A nanobody against a bacterial nucleotidyl transferase domain

The starting design is a nanobody that sets all three binding loops, CDR1 to CDR3, against a bacterial polymerase nucleotidyl transferase domain-containing protein.

Target sequence: MSTTARLSDQSIAAAVQALAEGAHPQKIVLFGSYARGDATADSDLDLLVIADEVNDRASEMVRLRRLLRPLRVPADVLVYSADEVSRWGAQTGTALYWALREGKVVYG

Starting nanobody: QVQLQESGGGLVQPGGSLRLSCAASGFTFRIDTMGWVRQAPGEGREWVSAISGIFDDTYYADSVKGRFTIARDNVKNTLYLLMDSLKSDDTAVYYCARKKYFDFLTGRPYYYWGQGTQVTVSS

Numbering runs sequentially along each chain, without an antibody scheme. CDR1 lies over the target's Gln26, Lys27 and the helix bearing Val85. CDR2 reaches its Gly89–Ala90 loop and the helix bearing Leu100 and Arg101. CDR3 follows the target strand around Val105 and extends to the helix bearing Ile12.

All structures and binding effects here are computed, and none is an experimental result. Each trial makes replacements in the best nanobody so far, the parent sequence, and is compared with it.

Trial 1. What do I31W and F55N do, where Ile31 touches the target's Lys27, Ile50 and Val85, and Phe55 its Tyr97, Leu100 and Arg101?

Prediction: Computed binding goes down, and no reliable pose emerges. Tryptophan may be too bulky or asparagine too polar, but the effects cannot be separated.

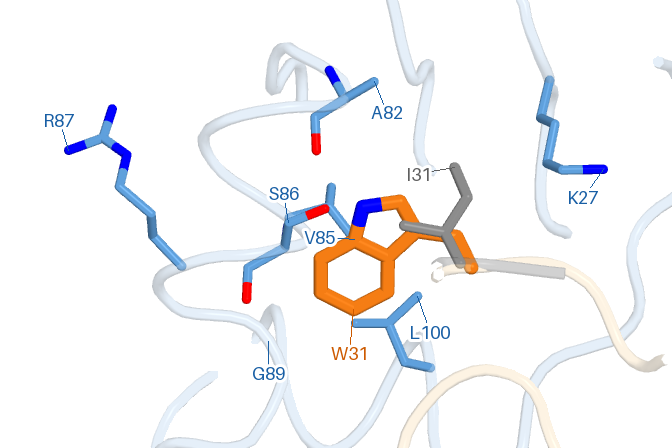
I31W near target Lys27 and Val85, with the old side chain gray, the new one orange and target residues blue. Throughout, dashed lines are the polar contacts of just the one model drawn; the discussion ignores those that don't recur across predictions.

Trial 2. Phe104 rests against the target's Ile12, Leu30 and Val106. What follows from F104N?

Prediction: The variant is predicted to bind worse and cannot be placed with confidence. A polar amide probably makes a poor partner for these three hydrocarbon side chains.

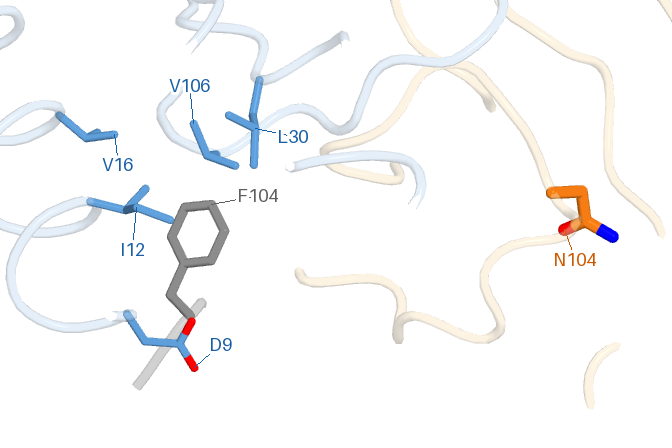
F104N near target Ile12, Leu30 and Val106.

Trial 3. What about F104L at that same patch, together with D32L, where Asp32 forms a salt bridge with target Lys27?

Prediction: Predicted affinity is lower, with no dependable pose to show which replacement is responsible. The starting design remains the parent sequence.

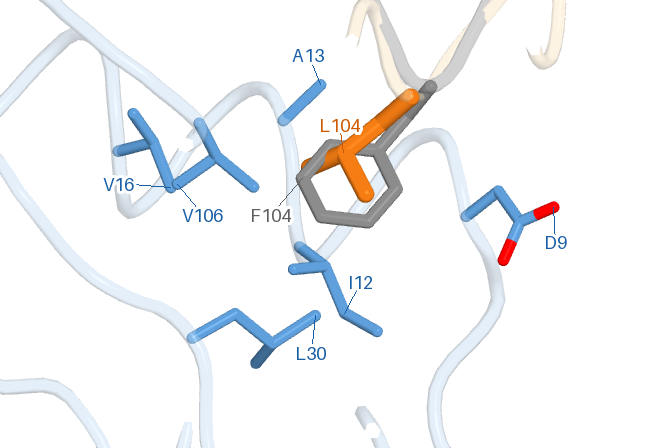
F104L beside target Ile12, Leu30 and Val106.

Trial 4. How does F104L fare alone, replacing the ring that meets target Ile12, Leu30 and Val106?

Prediction: Computed binding goes up, and F104L is kept. Leu104 touches the target's Ile12, Ala13 and Val106, while the binder's Phe102 gains contact with target Lys104. Leucine seems to fit better while preserving hydrophobic packing. This also points to D32L as the liability in trial 3.

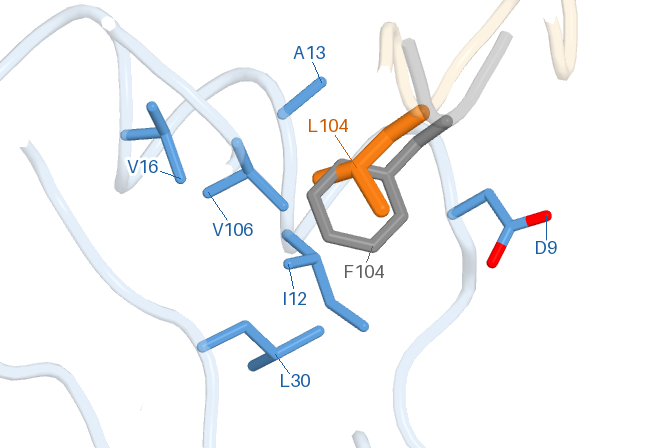
F104L among target Ile12, Ala13 and Val106.

Trial 5. Ile54 lies against the target's Val85, Gly89 and Ala90. What does I54T do?

Prediction: Predicted affinity is far lower, and the binding geometry is uncertain. Threonine keeps the branched shape but brings a hydroxyl, which is probably costly to bury on this nonpolar surface.

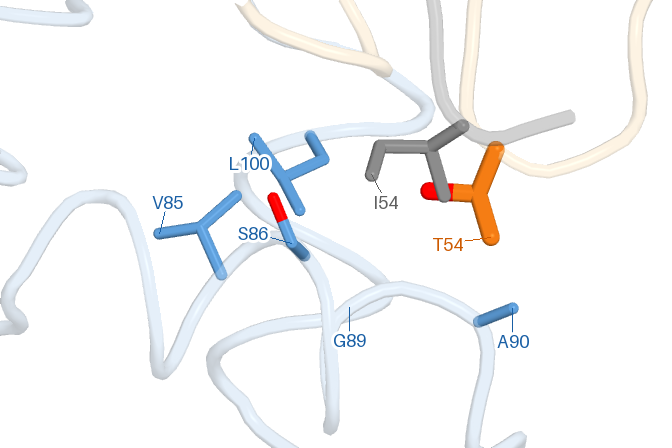
I54T beside target Val85, Gly89 and Ala90.

Trial 6. What comes of F102Y and R108E? Phe102 touches target Lys104 and shares a backbone hydrogen bond with target Val105, while the binder's Arg108 has no lasting contact.

Prediction: The pair is predicted to bind worse and is dropped. Tyr102 keeps both interactions and Glu108 makes no steady ones, so the contacts do not explain the loss.

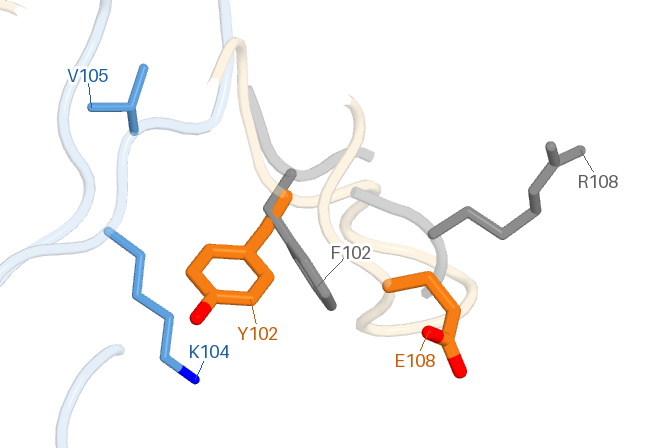
F102Y and R108E, with target Lys104 and Val105.

Trial 7. How do I31F, K100V and Y101I fare? Ile31 now meets the target's Lys27, Val85 and Ser86, Lys100 its Gly108, and Tyr101 its Val105, Val106 and Tyr107.

Prediction: Computed binding goes down sharply, leaving no trustworthy pose. Crowding at binder position 31 or lost packing along the target strand could contribute, though no replacement is isolated.

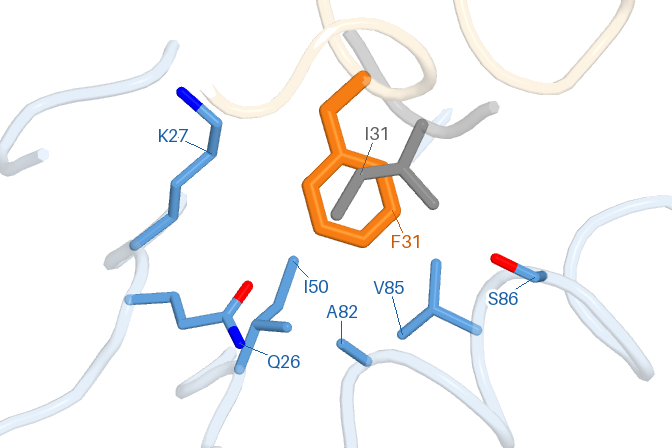
I31F near target Lys27, Val85 and Ser86.

Trial 8. What happens with R30S, I31L and D56G? Arg30 touches the target's Ser86, Ile31 its Lys27, Val85 and Ser86, and Asp56 nothing consistently.

Prediction: Predicted affinity is about the same, so the parent sequence stays. Ser30 hydrogen-bonds to target Ser86 and Leu31 meets target Ala82 and Val85, while the binder's Thr28 loses Ala82. Gains and losses may cancel.

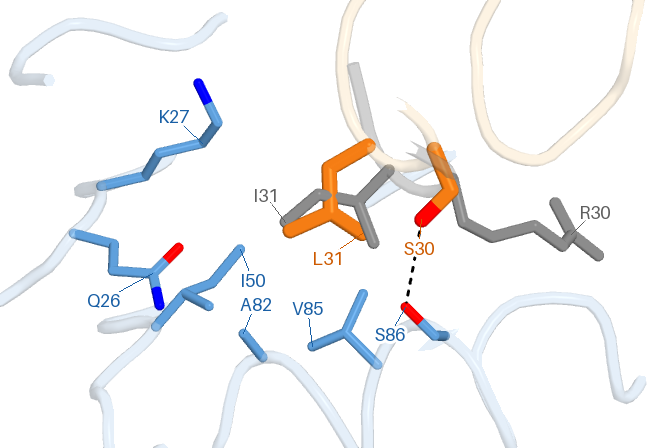
I31L and R30S near target Ala82, Val85 and Ser86.

Trial 9. What do D57Y, R98L and L104Q do? Asp57 forms a salt bridge with target Arg101, Arg98 sits near the like-charged target Lys27, and Leu104 touches target Ile12, Ala13 and Val106.

Prediction: This variant is predicted to bind far worse, with no clear placement. Losing the salt bridge and making position 104 polar may outweigh any relief of charge repulsion.

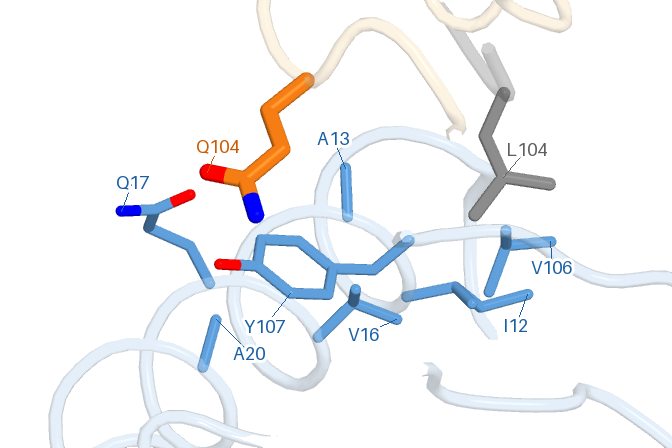
L104Q near target Ile12, Ala13 and Val106.

Trial 10. Tyr101 lies along the target's Val105, Val106 and Tyr107. What is the effect of Y101R?

Prediction: Predicted affinity is much lower, and no convincing pose appears. The broad aromatic ring probably covers this strand in a way that flexible, charged arginine cannot.

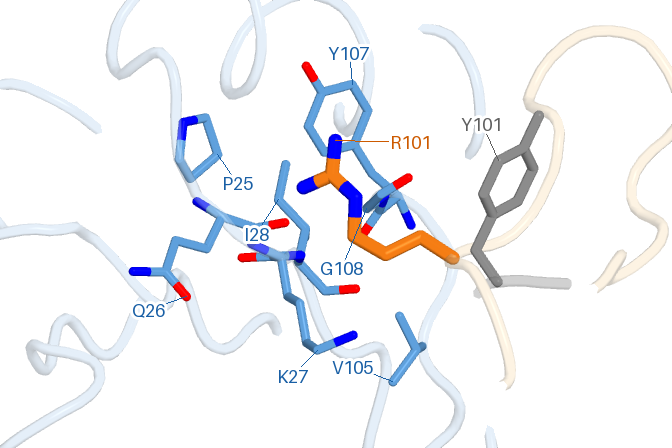
Y101R near target Lys27, Val105 and Tyr107.

Trial 11. What follows from T28V, D32E and L104N? Thr28 hydrogen-bonds to the target's Gln26 and touches its Ala82, Asp32 pairs with its Lys27, and Leu104 meets its Ile12, Ala13 and Val106.

Prediction: Computed binding goes down steeply, and the pose is unresolved. Asn104 is a suspect given trial 2, but removing the Thr28 hydroxyl or lengthening the acid may also matter.

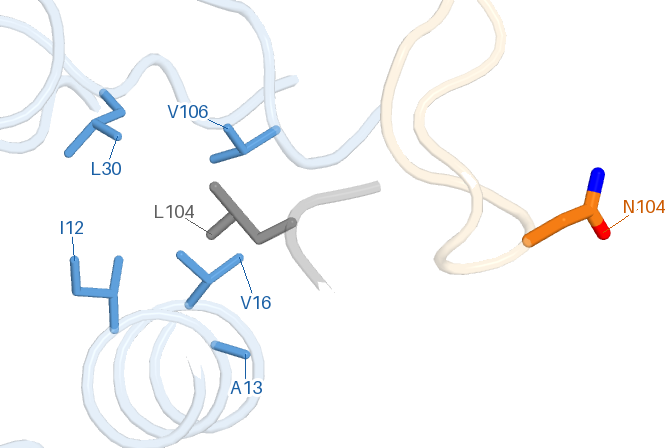
L104N beside target Ile12, Ala13 and Val106.

Trial 12. How do I54V, K100R and F102Y fare? Ile54 touches the target's Val85, Gly89 and Ala90, Lys100 its Gly108, and Phe102 its Lys104 and Val105.

Prediction: The design is predicted to bind better, and all three carry forward. Val54 trades target Val85 for Leu100, Arg100 hydrogen-bonds to the backbone of target Gly108, and Tyr102 preserves the earlier contacts. The binder's Arg30 also gains a hydrogen bond to target Ser86, and Ile31 reaches target Ala82. The added bonds and shifted packing may both help, but the credit cannot be divided.

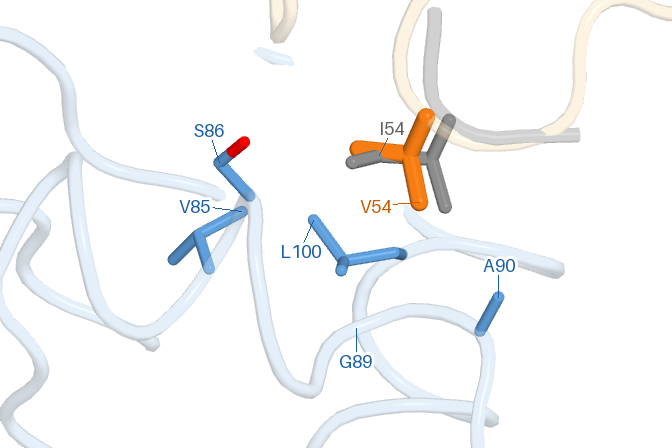
I54V among target Gly89, Ala90 and Leu100.

Trial 13. What about R30S and P109Y, where Arg30 touches and hydrogen-bonds to target Ser86, and Pro109 has no persistent contact?

Prediction: Predicted affinity is higher, and both join the parent sequence. Ser30 keeps the hydrogen bond, Tyr109 finds no steady partner, and the binder's Arg100 adds packing against target Gly108. These small shifts suggest an indirect benefit but do not explain it well.

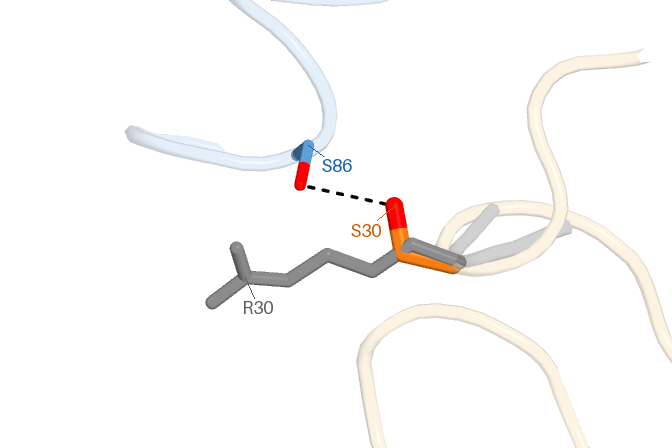
R30S beside target Ser86.

Trial 14. What do D32F and G53A do, where Asp32 forms its salt bridge with target Lys27 and Gly53 makes no regular contact?

Prediction: Computed binding goes up, and both are kept. Phe32 lies against the target's Gln26, Lys27 and Gly108, and Ala53 grazes Lys27. The binder's Thr28 and Ile31 gain backbone hydrogen bonds to target Gln26 and Lys27 respectively, and its Arg98 no longer sits close to that lysine. Together these changes apparently outweigh the salt bridge. Leucine's poor showing at position 32 suggests that hydrophobicity alone is insufficient, and that the flat ring or the accompanying Ala53 matters.

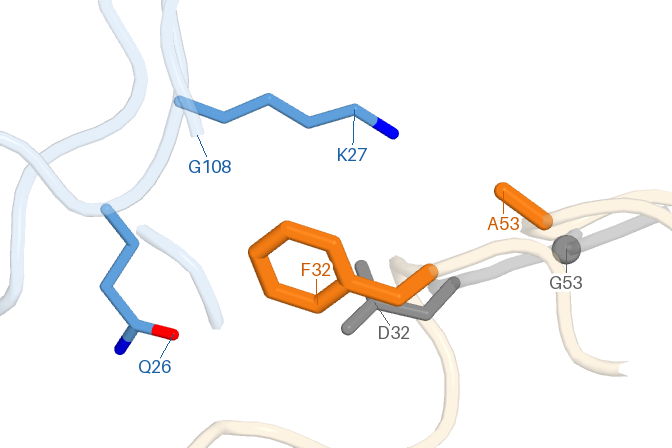
D32F and G53A near target Gln26, Lys27 and Gly108.

Trial 15. What happens with F55L and R100K? Phe55 contacts the target's Ala90, Tyr97, Leu100 and Arg101, while Arg100 touches and hydrogen-bonds to its Gly108.

Prediction: Predicted affinity is far lower. Leu55 keeps the same neighbors, but Lys100 loses the hydrogen bond and only brushes the target. Despite some new contacts elsewhere, the binder's Thr28 also loses its backbone bond to target Gln26. The missing bonds, the smaller side chain at 55, or both may be responsible.

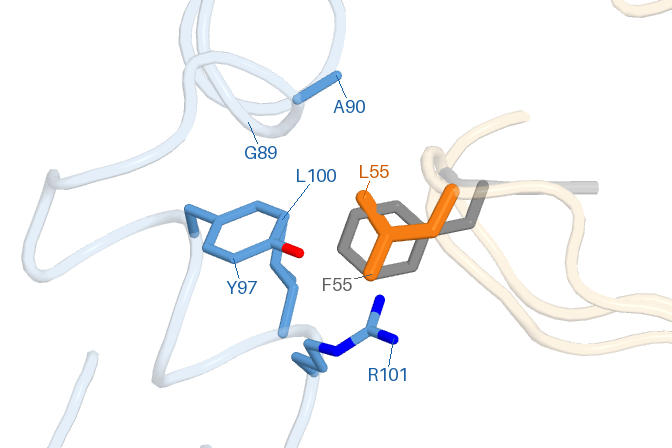
F55L among target Ala90, Tyr97, Leu100 and Arg101.

Trial 16. How do V54I and R100L fare, where Val54 meets the target's Gly89, Ala90 and Leu100, and Arg100 bonds to its Gly108?

Prediction: The variant is predicted to bind much worse. Ile54 trades target Leu100 back for Val85. The binder's new leucine touches target Gly108, but its side chain cannot hydrogen-bond. That loss echoes trial 15 and is a plausible cause, although neither trial isolates it.

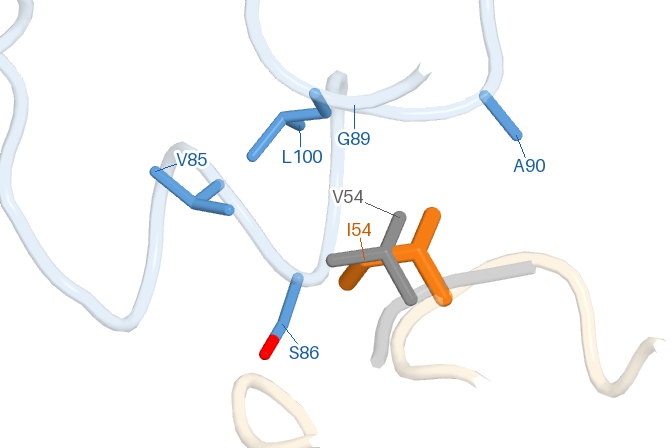
V54I near target Val85, Gly89 and Ala90.

Trial 17. What comes of V54N and F55T, where Val54 and Phe55 together cover the target's Gly89, Ala90, Tyr97, Leu100 and Arg101?

Prediction: Computed binding goes down a long way. Asn54 retains only target Leu100, and Thr55 scarcely reaches target Arg101. Small polar side chains probably leave too much of this surface uncovered.

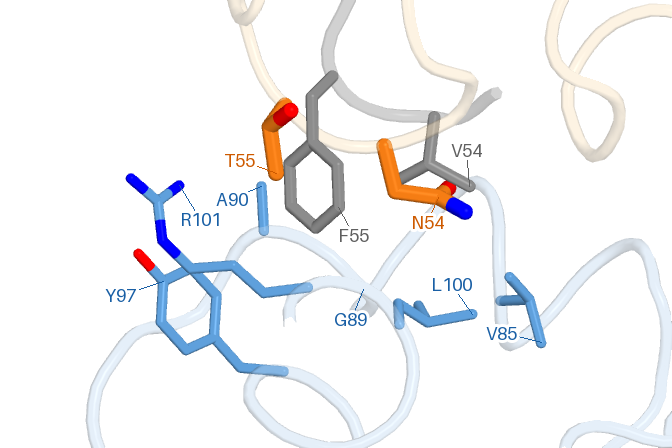
V54N and F55T near target Ala90, Tyr97, Leu100 and Arg101.

The best design overall comes from trial 14 and is predicted to bind far better than the start, with a confidently modelled interface. It carries R30S, D32F, G53A, I54V, K100R, F102Y, F104L and P109Y.

Final nanobody: QVQLQESGGGLVQPGGSLRLSCAASGFTFSIFTMGWVRQAPGEGREWVSAISAVFDDTYYADSVKGRFTIARDNVKNTLYLLMDSLKSDDTAVYYCARKRYYDLLTGRYYYYWGQGTQVTVSS

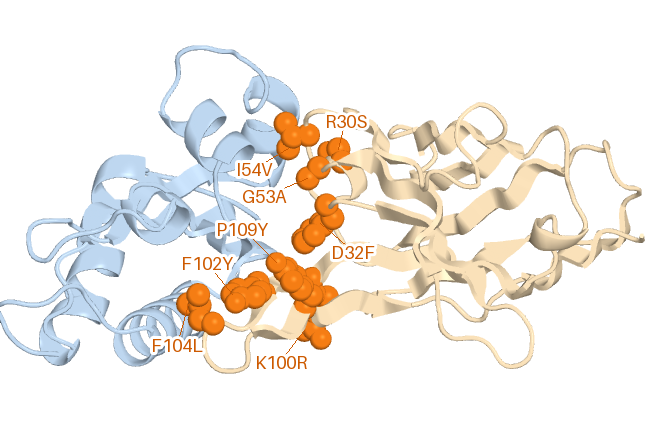
The final complex, with the target pale blue, the binder pale orange and side chains that differ from the start as orange spheres.

What does this target want from a binder? In CDR3, the predictions favor leucine at 104 against target Ile12 and Val106, tyrosine at 101 along the target strand, and arginine at 100 bonding to target Gly108. Either phenylalanine or tyrosine at 102 maintains the backbone bond to target Val105.

In CDR2, they favor a small, branched hydrophobic residue at 54 and phenylalanine at 55, with Asp57 paired to target Arg101. In CDR1, they favor hydrogen bonding from Thr28 and Ser30, an aliphatic residue at 31, and Phe32 over target Gln26 and Lys27, accompanied by Ala53 in CDR2.

The predictions argue most directly against polar residues at binder positions 54 and 104, arginine at 101 and leucine at 32. Less certainly, because the evidence comes from combined replacements, they also disfavor large aromatics at 31, losing the ring at 55 and giving up arginine at 100.